# Reading an antibody interface on the Uup C-terminal domain

The binder covered two helical stretches of the target and the loop joining them. This surface was rich in aspartate and glutamate, with a tyrosine, several aliphatic side chains and some basic residues among them. The target was an ABC transporter Uup C-terminal domain-containing protein from Bacillota, and the binder was an antibody Fv.

Target sequence: MNNSKDKEYFEQKLEWVKYRIKMLNKIEEKLREMKGLAKYVKDNDLDEEEIQEINTKIDSLREEVVEMDEKSKTFWLDNQ

Starting design: VH: EVQLQQSGPELVKPGASVKMSCKASGYKFTNRKIHWVKQKPGQGLEWIGYIKVEDGKTKYNEKFKGKATLTSDKSSSTAYMELSSLTSEDSAVYYCARGRRSKYWGQGTLVTVSA VL: DIVMTQSPATLSVTPGDRVSLSCRASQSGFPIVHWYRQKSHESPRLLIKYNSWSLSGIPSRFSGSGSGSDFTLSINSVEPEDVGVYYCQNFENGILTFGSGTKLEIK

Backbone model:
């Protein structure tokens, strides 16, 4: 009786762990892109328009990282 | 809207010089680079150099030092390229482009060097 | 200096085919690659910037990928209007370098 509900809870938690890992991998990819773009701006004499374009992209990636982290850092059955 | 308008085609003799223009319009001038690119008939794209139109600073591909001279006129928003001591190897279409990954290219200037 | 090597030199395809065009930089690290298509008697047209960034006005069938030294332009369903020469391009240390080009033809 309680074993069935406990089993379902831990099966769901396993799915959340898989989801969180997938999101962390995507976050890492976005952070690498942000670093690469920042280094490119630092290392090259870019036009102002180009710098603004890159900075806008970095800001967008930062917002995506924050959102992905917030959405995935708490197991959905614990977030009532 | 950004536009780059290049001067018309040139038919010239070996040993002469030619000067072509690239007039920019549709954006405010700042320290922006105008790149020049050579394309021989049926061949690939070859970078010549750039000029910052506002202050006249240049950088050249080593292959084109002594062949190409880049200048600018800030008041007319125009970049210029002069090719000296022309040979048949200089027969090509020459493009100007804004920035190094620009979606804004001039239409090209055809230079034909013929004896 | 960075050398940009494109392959294949010529690619003959049937409309609807999925194709991949390769561009390899001679140096590793964080090279940035842009992709252009040049139709006959036209100036080059920018298709993809910064390895994979899309541009408004460019059909969604064009996509870019890659990192390190290996970069790919993909066309997921070739159309007859895609005939032309495709160039990759890098800018590093004040030097702008074009690849040798891949000519795309319809069989």
């Amino acid at each position: 009786m309680n074993n069935s509900k406990d089993k379902e809870y831990f099966e769901q938690k396993l799915e959340w762990v898989k989801y969180r890992i997938k999101m962390l991998n995507k976050i890492e990819e976005k952070l690498r892109e942000m670093k690469g773009l920042a280094k490119y701006v630092k290392d090259n004499d870019l036009d102002e328009e180009e710098i603004q374009e890159i900075n806008t992209k970095i800001d967008s990636l930062r917002e995506e990282v924050v959102e992905m982290d917030e959405k995935s850092k708490t197991f959905w059955l614990d977030n009532q | 809207e950004v536009q780059l308008q290049q001067s018309g085609p040139e038919l010239v003799k070996p040993g002469a010089s030619v000067k072509m223009s690239c007039k920019a319009s549709g954006y405010k001038f700042t320290n922006r680079k105008i790149h020049w690119v050579k394309q021989k008939p049926g061949q690939g794209l070859e970078w010549i150099g750039y000029i910052k139109v506002e202050d006249g600073k240049t950088k050249y591909n080593e292959k084109f030092k002594g062949k190409a001279t880049l200048t600018s006129d800030k008041s007319s928003s125009t970049a210029y390229m002069e090719l000296s001591s022309l040979t048949s190897e200089d027969s090509a279409v020459y493009y100007c482009a804004r920035g190094r990954r620009s979606k804004y290219w001039g239409q090209g200037t055809l230079v034909t060097v013929s004896a | 200096d960075i050398v940009m090597t494109q392959s294949p030199a010529t690619l003959s395809v049937t409309p609807g085919d999925r194709v991949s065009l390769s561009c390899r930089a001679s140096q590793s690290g964080f090279p940035i690659v842009h992709w252009y298509r040049q139709k006959s008697h036209e100036s080059p047209r920018l298709l993809i910037k910064y390895n994979s960034w899309s541009l408004s006005g460019i059909p969604s069938r064009f996509s870019g990928s890659g990192s390190g030294s290996d970069f790919t332009l993909s066309i997921n369903s070739v159309e007859p209007e895609d005939v032309g020469v495709y160039y990759c391009q890098n800018f590093e240390n004040g030097i702008l370098t074009f690849g040798s080009g891949t000519k795309l033809e319809i069989k």

All structures and outcomes here were computed, so every verdict on binding is a prediction from a modelled interface and none is a measurement.

Numbering is sequential along each chain. Residues marked VH or VL belong to the binder, and all others to the target. Each round was compared with the template, meaning the best design up to that point.

## Round 1: VH R32Y and K52N, VL I32V and N51T

The variant combining VH R32Y, VH K52N, VL I32V and VL N51T was predicted to have impaired binding. In the template, VH Arg32 and VH Lys52 formed salt bridges with the target's Glu49 and Asp45, respectively. VL Ile32 rested against Tyr40, and VL Asn51 made no lasting contact.

The variant could not be placed reliably on the target, so its contacts offered no explanation. Removing two positive charges facing an acidic surface may have hurt, but no single replacement could be blamed. The starting design remained the template.

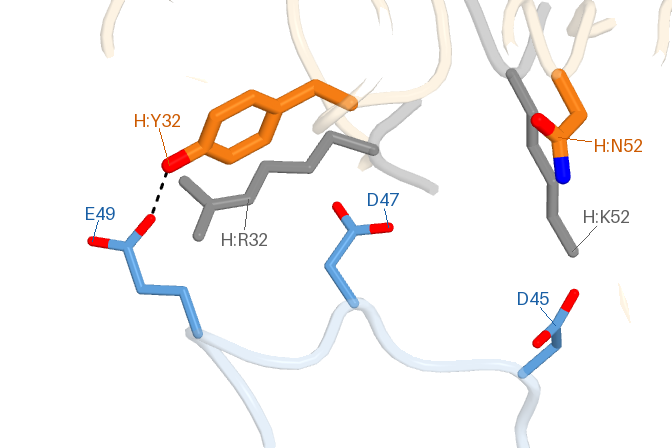
VH R32Y and K52N near target Asp45, Asp47 and Glu49, with old side chains in gray, new ones in orange and target residues in blue. These views use one predicted model apiece and draw its polar contacts as dashes; the description keeps to bonds found in a majority of the models.

## Round 2: VL Y50R

Once VL Y50R was made, the predicted interaction was undermined, and the replacement was dropped. VL Tyr50, in CDR-L2, had lain against Tyr40 and Ile54 while hydrogen bonding to Glu50. No dependable arrangement emerged for the variant. Arginine might seem well suited to nearby glutamates, but its flexible, charged side chain was probably a poor substitute for a ring covering a nonpolar patch.

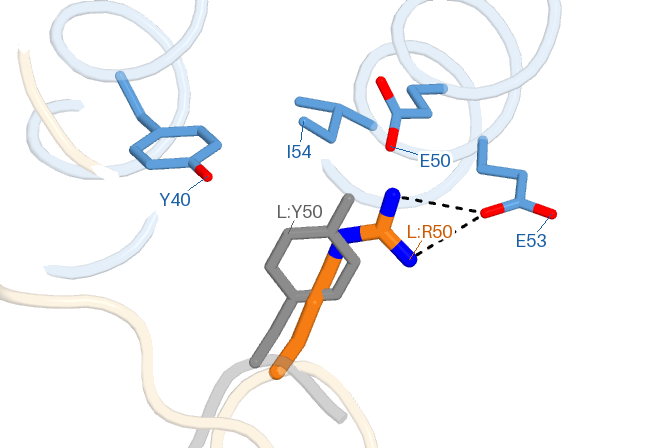
VL Y50R beside target Tyr40, Glu50, Glu53 and Ile54.

## Round 3: VH K33V, VL Y50K and N93H

Following VH K33V, VL Y50K and VL N93H, the binder was expected to bind more weakly. VH Lys33 had paired with Asp45 and Asp47 and hydrogen bonded to the Asp45 backbone, none of which a valine side chain can do. VL Tyr50 again lost its ring, while VL Asn93 had held Asn44 through its own backbone. With the variant's position uncertain, these effects could not be separated. The template stayed.

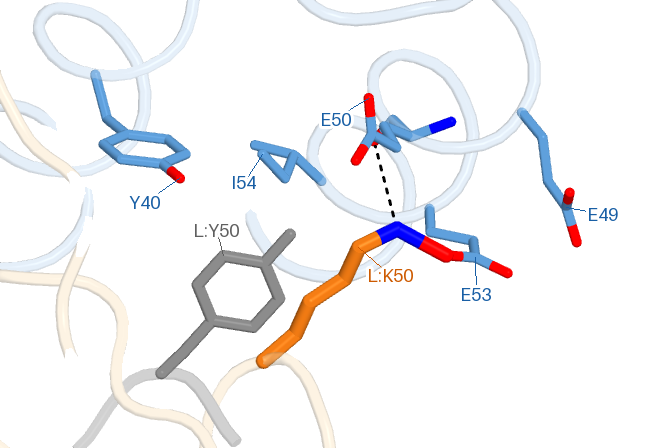
VL Y50K with target Tyr40, Glu49, Glu50, Glu53 and Ile54.

## Round 4: VH K33R, VL F30W, Y50F and F91Y

The computed verdict on VH K33R with VL F30W, Y50F and F91Y was probable impairment. Each replacement was conservative. VH position 33 kept its charge, VL Phe30 beside Gly36 became a larger ring, and VL Phe91, whose backbone bonded to Tyr40, gained a hydroxyl. VL position 50 lost the hydroxyl available for bonding to Glu50.

Even so, no trustworthy complex was obtained, leaving the cause unresolved. None of the replacements was kept.

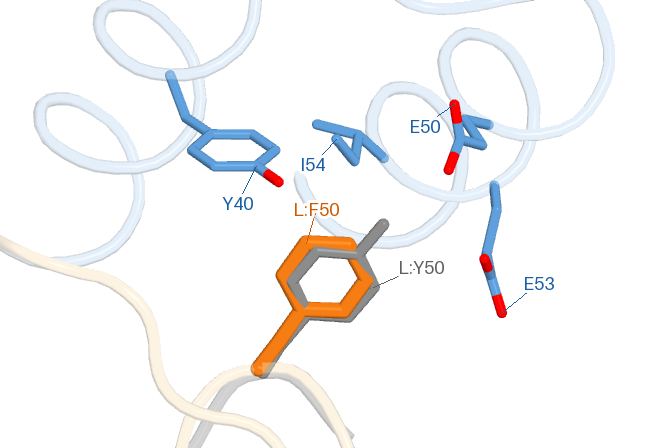
VL Y50F facing target Tyr40, Glu50, Glu53 and Ile54.

## Round 5: VH R100G, VL I32Q, Y50D and E92L

For VH R100G with VL I32Q, Y50D and E92L, predicted affinity was lower than the template's. VH Arg100 had engaged Tyr40 and formed a salt bridge with Glu50. VL Ile32 and VL Tyr50 had both covered Tyr40, whereas VL Glu92 only grazed Asn44.

The variant had no well-defined binding geometry. Stripping several partners from Tyr40 while bringing an aspartate near Glu50 was a plausible cause, though only an inference. The set was discarded.

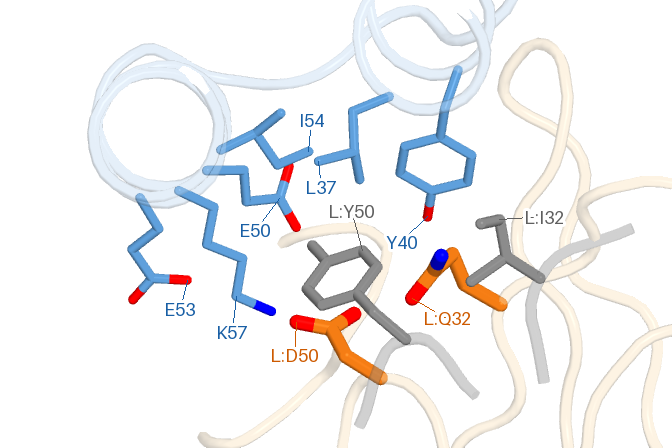
VL Y50D and I32Q near target Leu37, Tyr40, Glu50, Glu53 and Ile54.

## Round 6: VH T30K and R98Y, VL W53R

The complex with VH T30K, VH R98Y and VL W53R was modelled as less tight than the template's. VH Thr30 had no consistent partner, but VH Arg98 had formed a salt bridge with Glu49. VL Trp53 had spread across Leu37, Glu53, Ile54 and Lys57 and hydrogen bonded to Glu33. The variant's placement was again too uncertain to show which change mattered, and the template was retained.

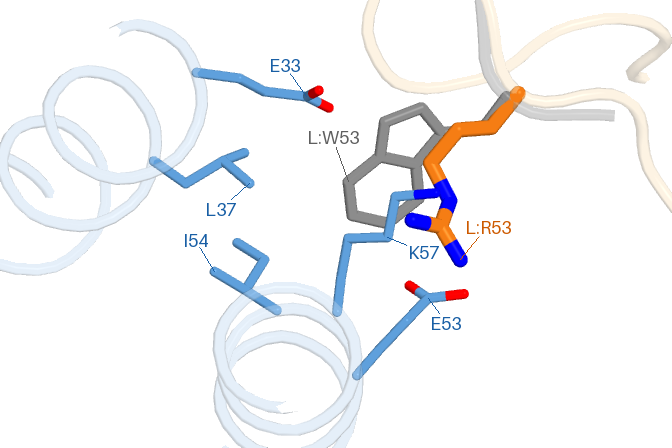
VL W53R near target Glu33, Leu37, Glu53, Ile54 and Lys57, with the variant laid onto the earlier design's pose.

## Round 7: VH R32Y, VL I32V and N93K

The variant carrying VH R32Y, VL I32V and VL N93K showed improved predicted binding and became the template. In CDR-H1, VH Tyr32 exchanged the salt bridge with Glu49 for a hydrogen bond and close packing against the same residue. VL Val32 still touched Tyr40, and VL Lys93 preserved the backbone bond to Asn44.

Tyrosine can both cover a glutamate and bond to its tip, and the new lysine may have suited the acidic surroundings, but credit belonged to the set. VH R32Y and VL I32V had also appeared in round 1, so that setback had not ruled them out.

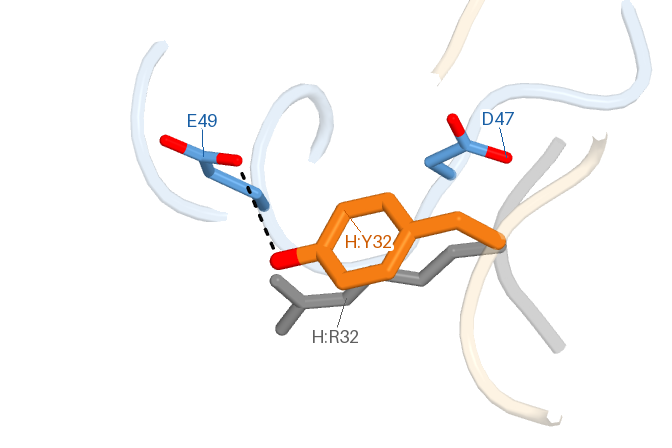
VH R32Y beside target Asp47 and Glu49.

## Round 8: VH K33F

With VH K33F in place, the modelled interaction was weakened. The lysine's salt bridges to Asp45 and Asp47 disappeared, along with its hydrogen bond to the Asp45 backbone. The phenylalanine merely leaned on Asp45, and a new contact between VL Phe91 and Leu46 did not make up the difference. A positive hydrogen-bond donor apparently suited these aspartates better than a nonpolar ring, and VH Lys33 was kept.

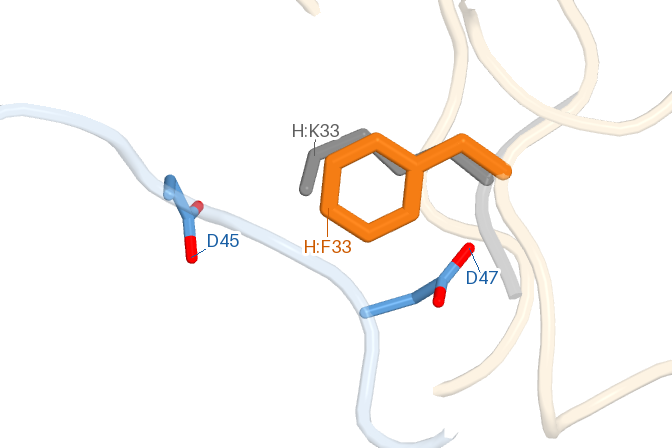
VH K33F at target Asp45 and Asp47.

## Round 9: VL F30D

After VL F30D, the binder was predicted to hold the target more weakly. In CDR-L1, VL Phe30 had sat against Gly36, where the lack of a side chain lets a ring approach the helix. The aspartate found no stable partner. Elsewhere, VH Lys52 lost its salt bridge to Asp45, and VH Arg101 its packing against Glu50. In this template, the replacement seemed to give up a contact for nothing, and it was not adopted.

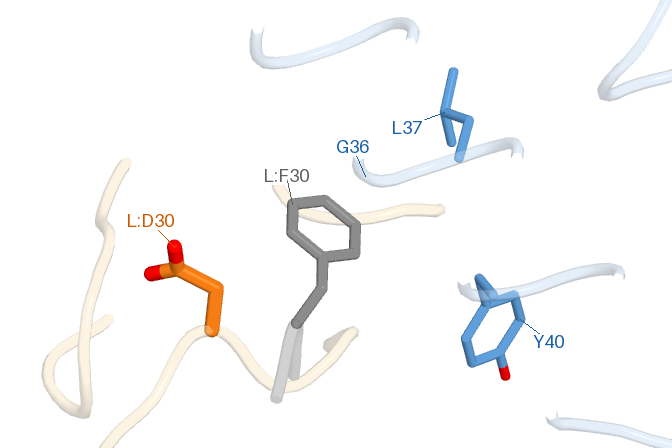
VL F30D near target Gly36, Leu37 and Tyr40.

## Round 10: VH R100G

VH R100G, now made alone, was computed to be a probable improvement and was carried forward. In the template, this CDR-H3 arginine had touched Leu46, bonded to the Asp45 backbone and formed a salt bridge with Glu50. The glycine instead bonded to Asp47 through its backbone.

VH Lys33 gained packing against Asp45 and a backbone bond to Asp47, and VL Phe91 reached Leu46, although VH Arg101 lost its salt bridge to Glu50. Removing the bulky side chain probably let the target's loop settle closer, a benefit that other replacements may have masked in round 5.

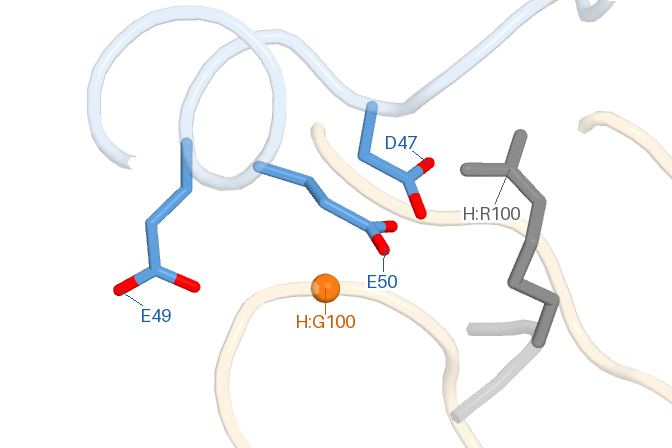
VH R100G near target Asp47, Glu49 and Glu50, with the old binder laid onto the new pose.

## Round 11: VL G94N

With VL G94N, predicted affinity was higher than the template's, and the replacement was kept. In CDR-L3, VL Gly94 had only brushed Asn44. The asparagine nestled against Asn44, bonded to it through its own backbone, and hydrogen bonded to the backbone of Asp45. A short amide seemed well matched to the exposed polar groups of this loop.

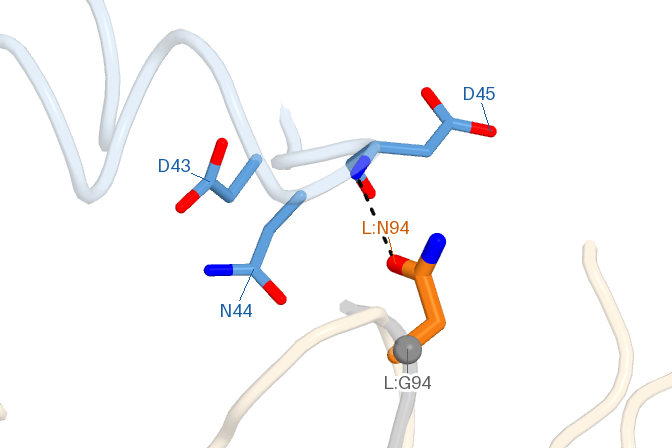
VL G94N alongside target Asp43, Asn44 and Asp45.

## Round 12: VL F30D, W53T and F91M

The complex with VL F30D, W53T and F91M was predicted to be about as tight as the template's. By now VL Phe30 had no persistent contact to lose, and the aspartate formed salt bridges with the target's Arg32 and Lys35. VL Thr53 traded the tryptophan's broad coverage for a hydrogen bond to Lys57. VL Met91 still touched Tyr40 and Asn44 but lost the Leu46 contact and the backbone bond to Asn44.

Elsewhere, VH Lys33 switched its salt bridge from Asp47 to Asp45, VH Arg98 let go of Glu49, and VL Val32 reached Leu37. Gains and losses apparently balanced, and the template stayed.

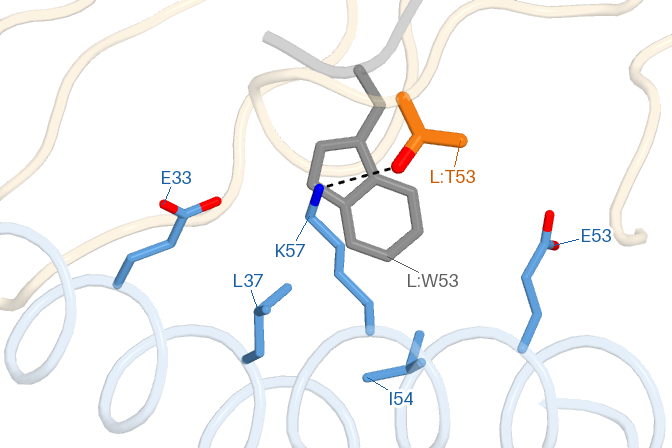
VL W53T opposite target Glu33, Leu37, Glu53, Ile54 and Lys57.

## Round 13: VH G99A

The VH G99A variant was essentially unchanged in predicted binding. Both glycine and alanine made only glancing contact with Asp47, so the added methyl had little to offer. Salt bridges from VH Lys33 to Asp47 and from VH Arg101 to Glu49 were lost without an evident cost. The glycine was retained.

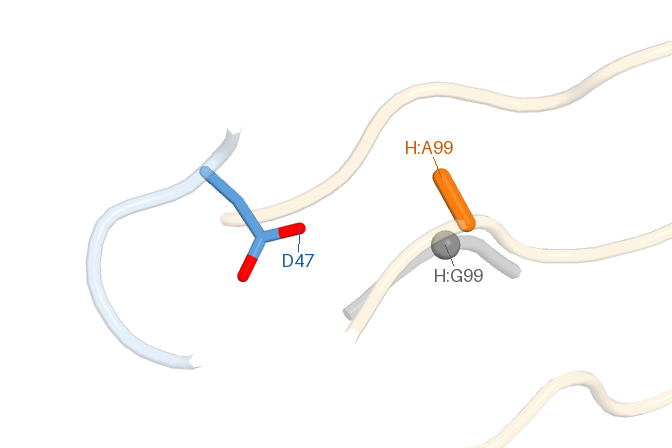
VH G99A next to target Asp47.

## Round 14: VL W53E

Once VL W53E was made, the computed interaction was preserved at about the template's level. The glutamate gave up the tryptophan's packing and its bond to Glu33 but formed a salt bridge with Lys57. Neighbouring contacts shifted, with VL Tyr50 leaving Leu37 for Glu53. A polar partner for Lys57 could apparently stand in for the large ring, but it brought no clear gain and was not adopted.

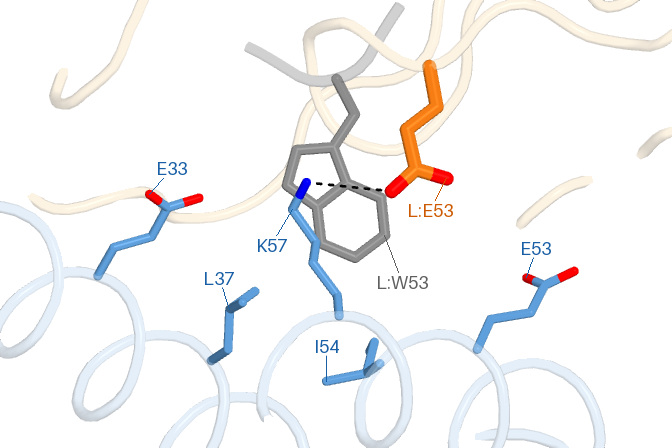
VL W53E with target Glu33, Leu37, Glu53, Ile54 and Lys57.

## Round 15: VH S102A, VL F30D, S52N and W53T

Following VH S102A with VL F30D, S52N and W53T, the binder was predicted to bind more strongly, and the set was kept. VL Asp30, replacing an unengaged phenylalanine, paired with the target's Arg32. VL Thr53 again exchanged the tryptophan's contacts for a bond to Lys57. VL Asn52, unlike the serine before it, hydrogen bonded to Glu33 and Lys57. VH position 102 made no regular contact in either form.

Elsewhere, VL Val32 gained Leu37 and VH Lys33 regained its Asp45 salt bridge, while VL Tyr50 left Tyr40 and VH Gly100 lost its bond to Asp47. Compared with round 12, this variant retained VL Phe91 and added VL Asn52 and VH Ala102. The asparagine's bridging of two charged residues was an attractive explanation, but no variant isolated it.

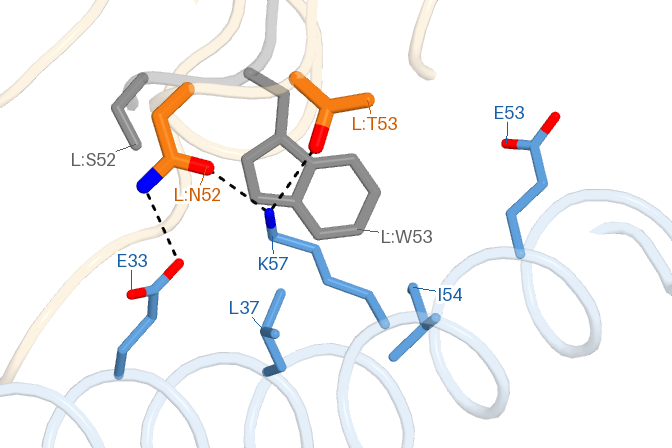
VL W53T and S52N facing target Glu33, Leu37, Glu53, Ile54 and Lys57.

## The resulting design

The round 15 design was the best overall, with a confidently modelled interface and far better predicted binding than the start. It carried VH R32Y, R100G and S102A, together with VL F30D, I32V, S52N, W53T, N93K and G94N.

Final design: VH: EVQLQQSGPELVKPGASVKMSCKASGYKFTNYKIHWVKQKPGQGLEWIGYIKVEDGKTKYNEKFKGKATLTSDKSSSTAYMELSSLTSEDSAVYYCARGGRAKYWGQGTLVTVSA VL: DIVMTQSPATLSVTPGDRVSLSCRASQSGDPVVHWYRQKSHESPRLLIKYNNTSLSGIPSRFSGSGSGSDFTLSINSVEPEDVGVYYCQNFEKNILTFGSGTKLEIK

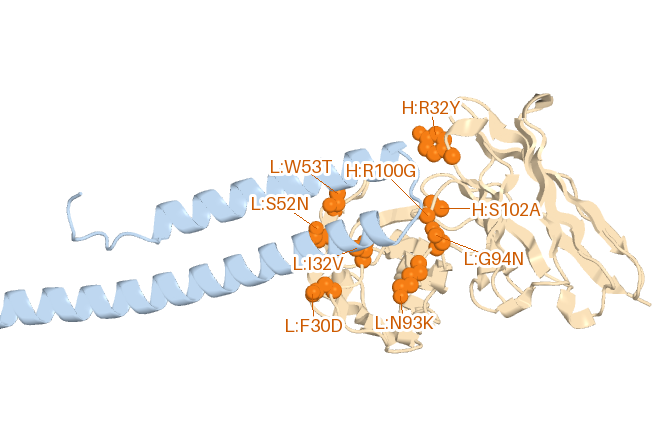
The whole final complex, with the target in pale blue, the binder in pale orange and side chains that differ from the start as orange spheres.

## What this target wants from a binder

The predictions favored positive side chains aimed at particular carboxylates: VH Lys33 at Asp45 and Asp47, VH Lys52 at Asp45, and VH Arg98, VH Arg101 and VL Lys49 around Glu49 and Glu53. Charge was not the only answer, since VH Tyr32 also served Glu49. Near the target's loop, the models preferred glycine to arginine at VH 100, and an amide at VL 94 to bond with Asn44 and Asp45.

Along the helices, the favored design placed VL Val32, Tyr50 and Phe91 against Leu37, Tyr40, Leu46 and Ile54, with VL His34 bonding to Tyr40. Small polar residues at VL 52 and 53 met Glu33 and Lys57. Aspartate at VL 30 was acceptable in designs where it reached the target's Arg32.

The predictions argued against putting a nonpolar residue at VH 33 or restoring the arginine at VH 100. They also favored leaving VL Tyr50 alone: every variant that changed it fared worse, although only arginine was tested by itself.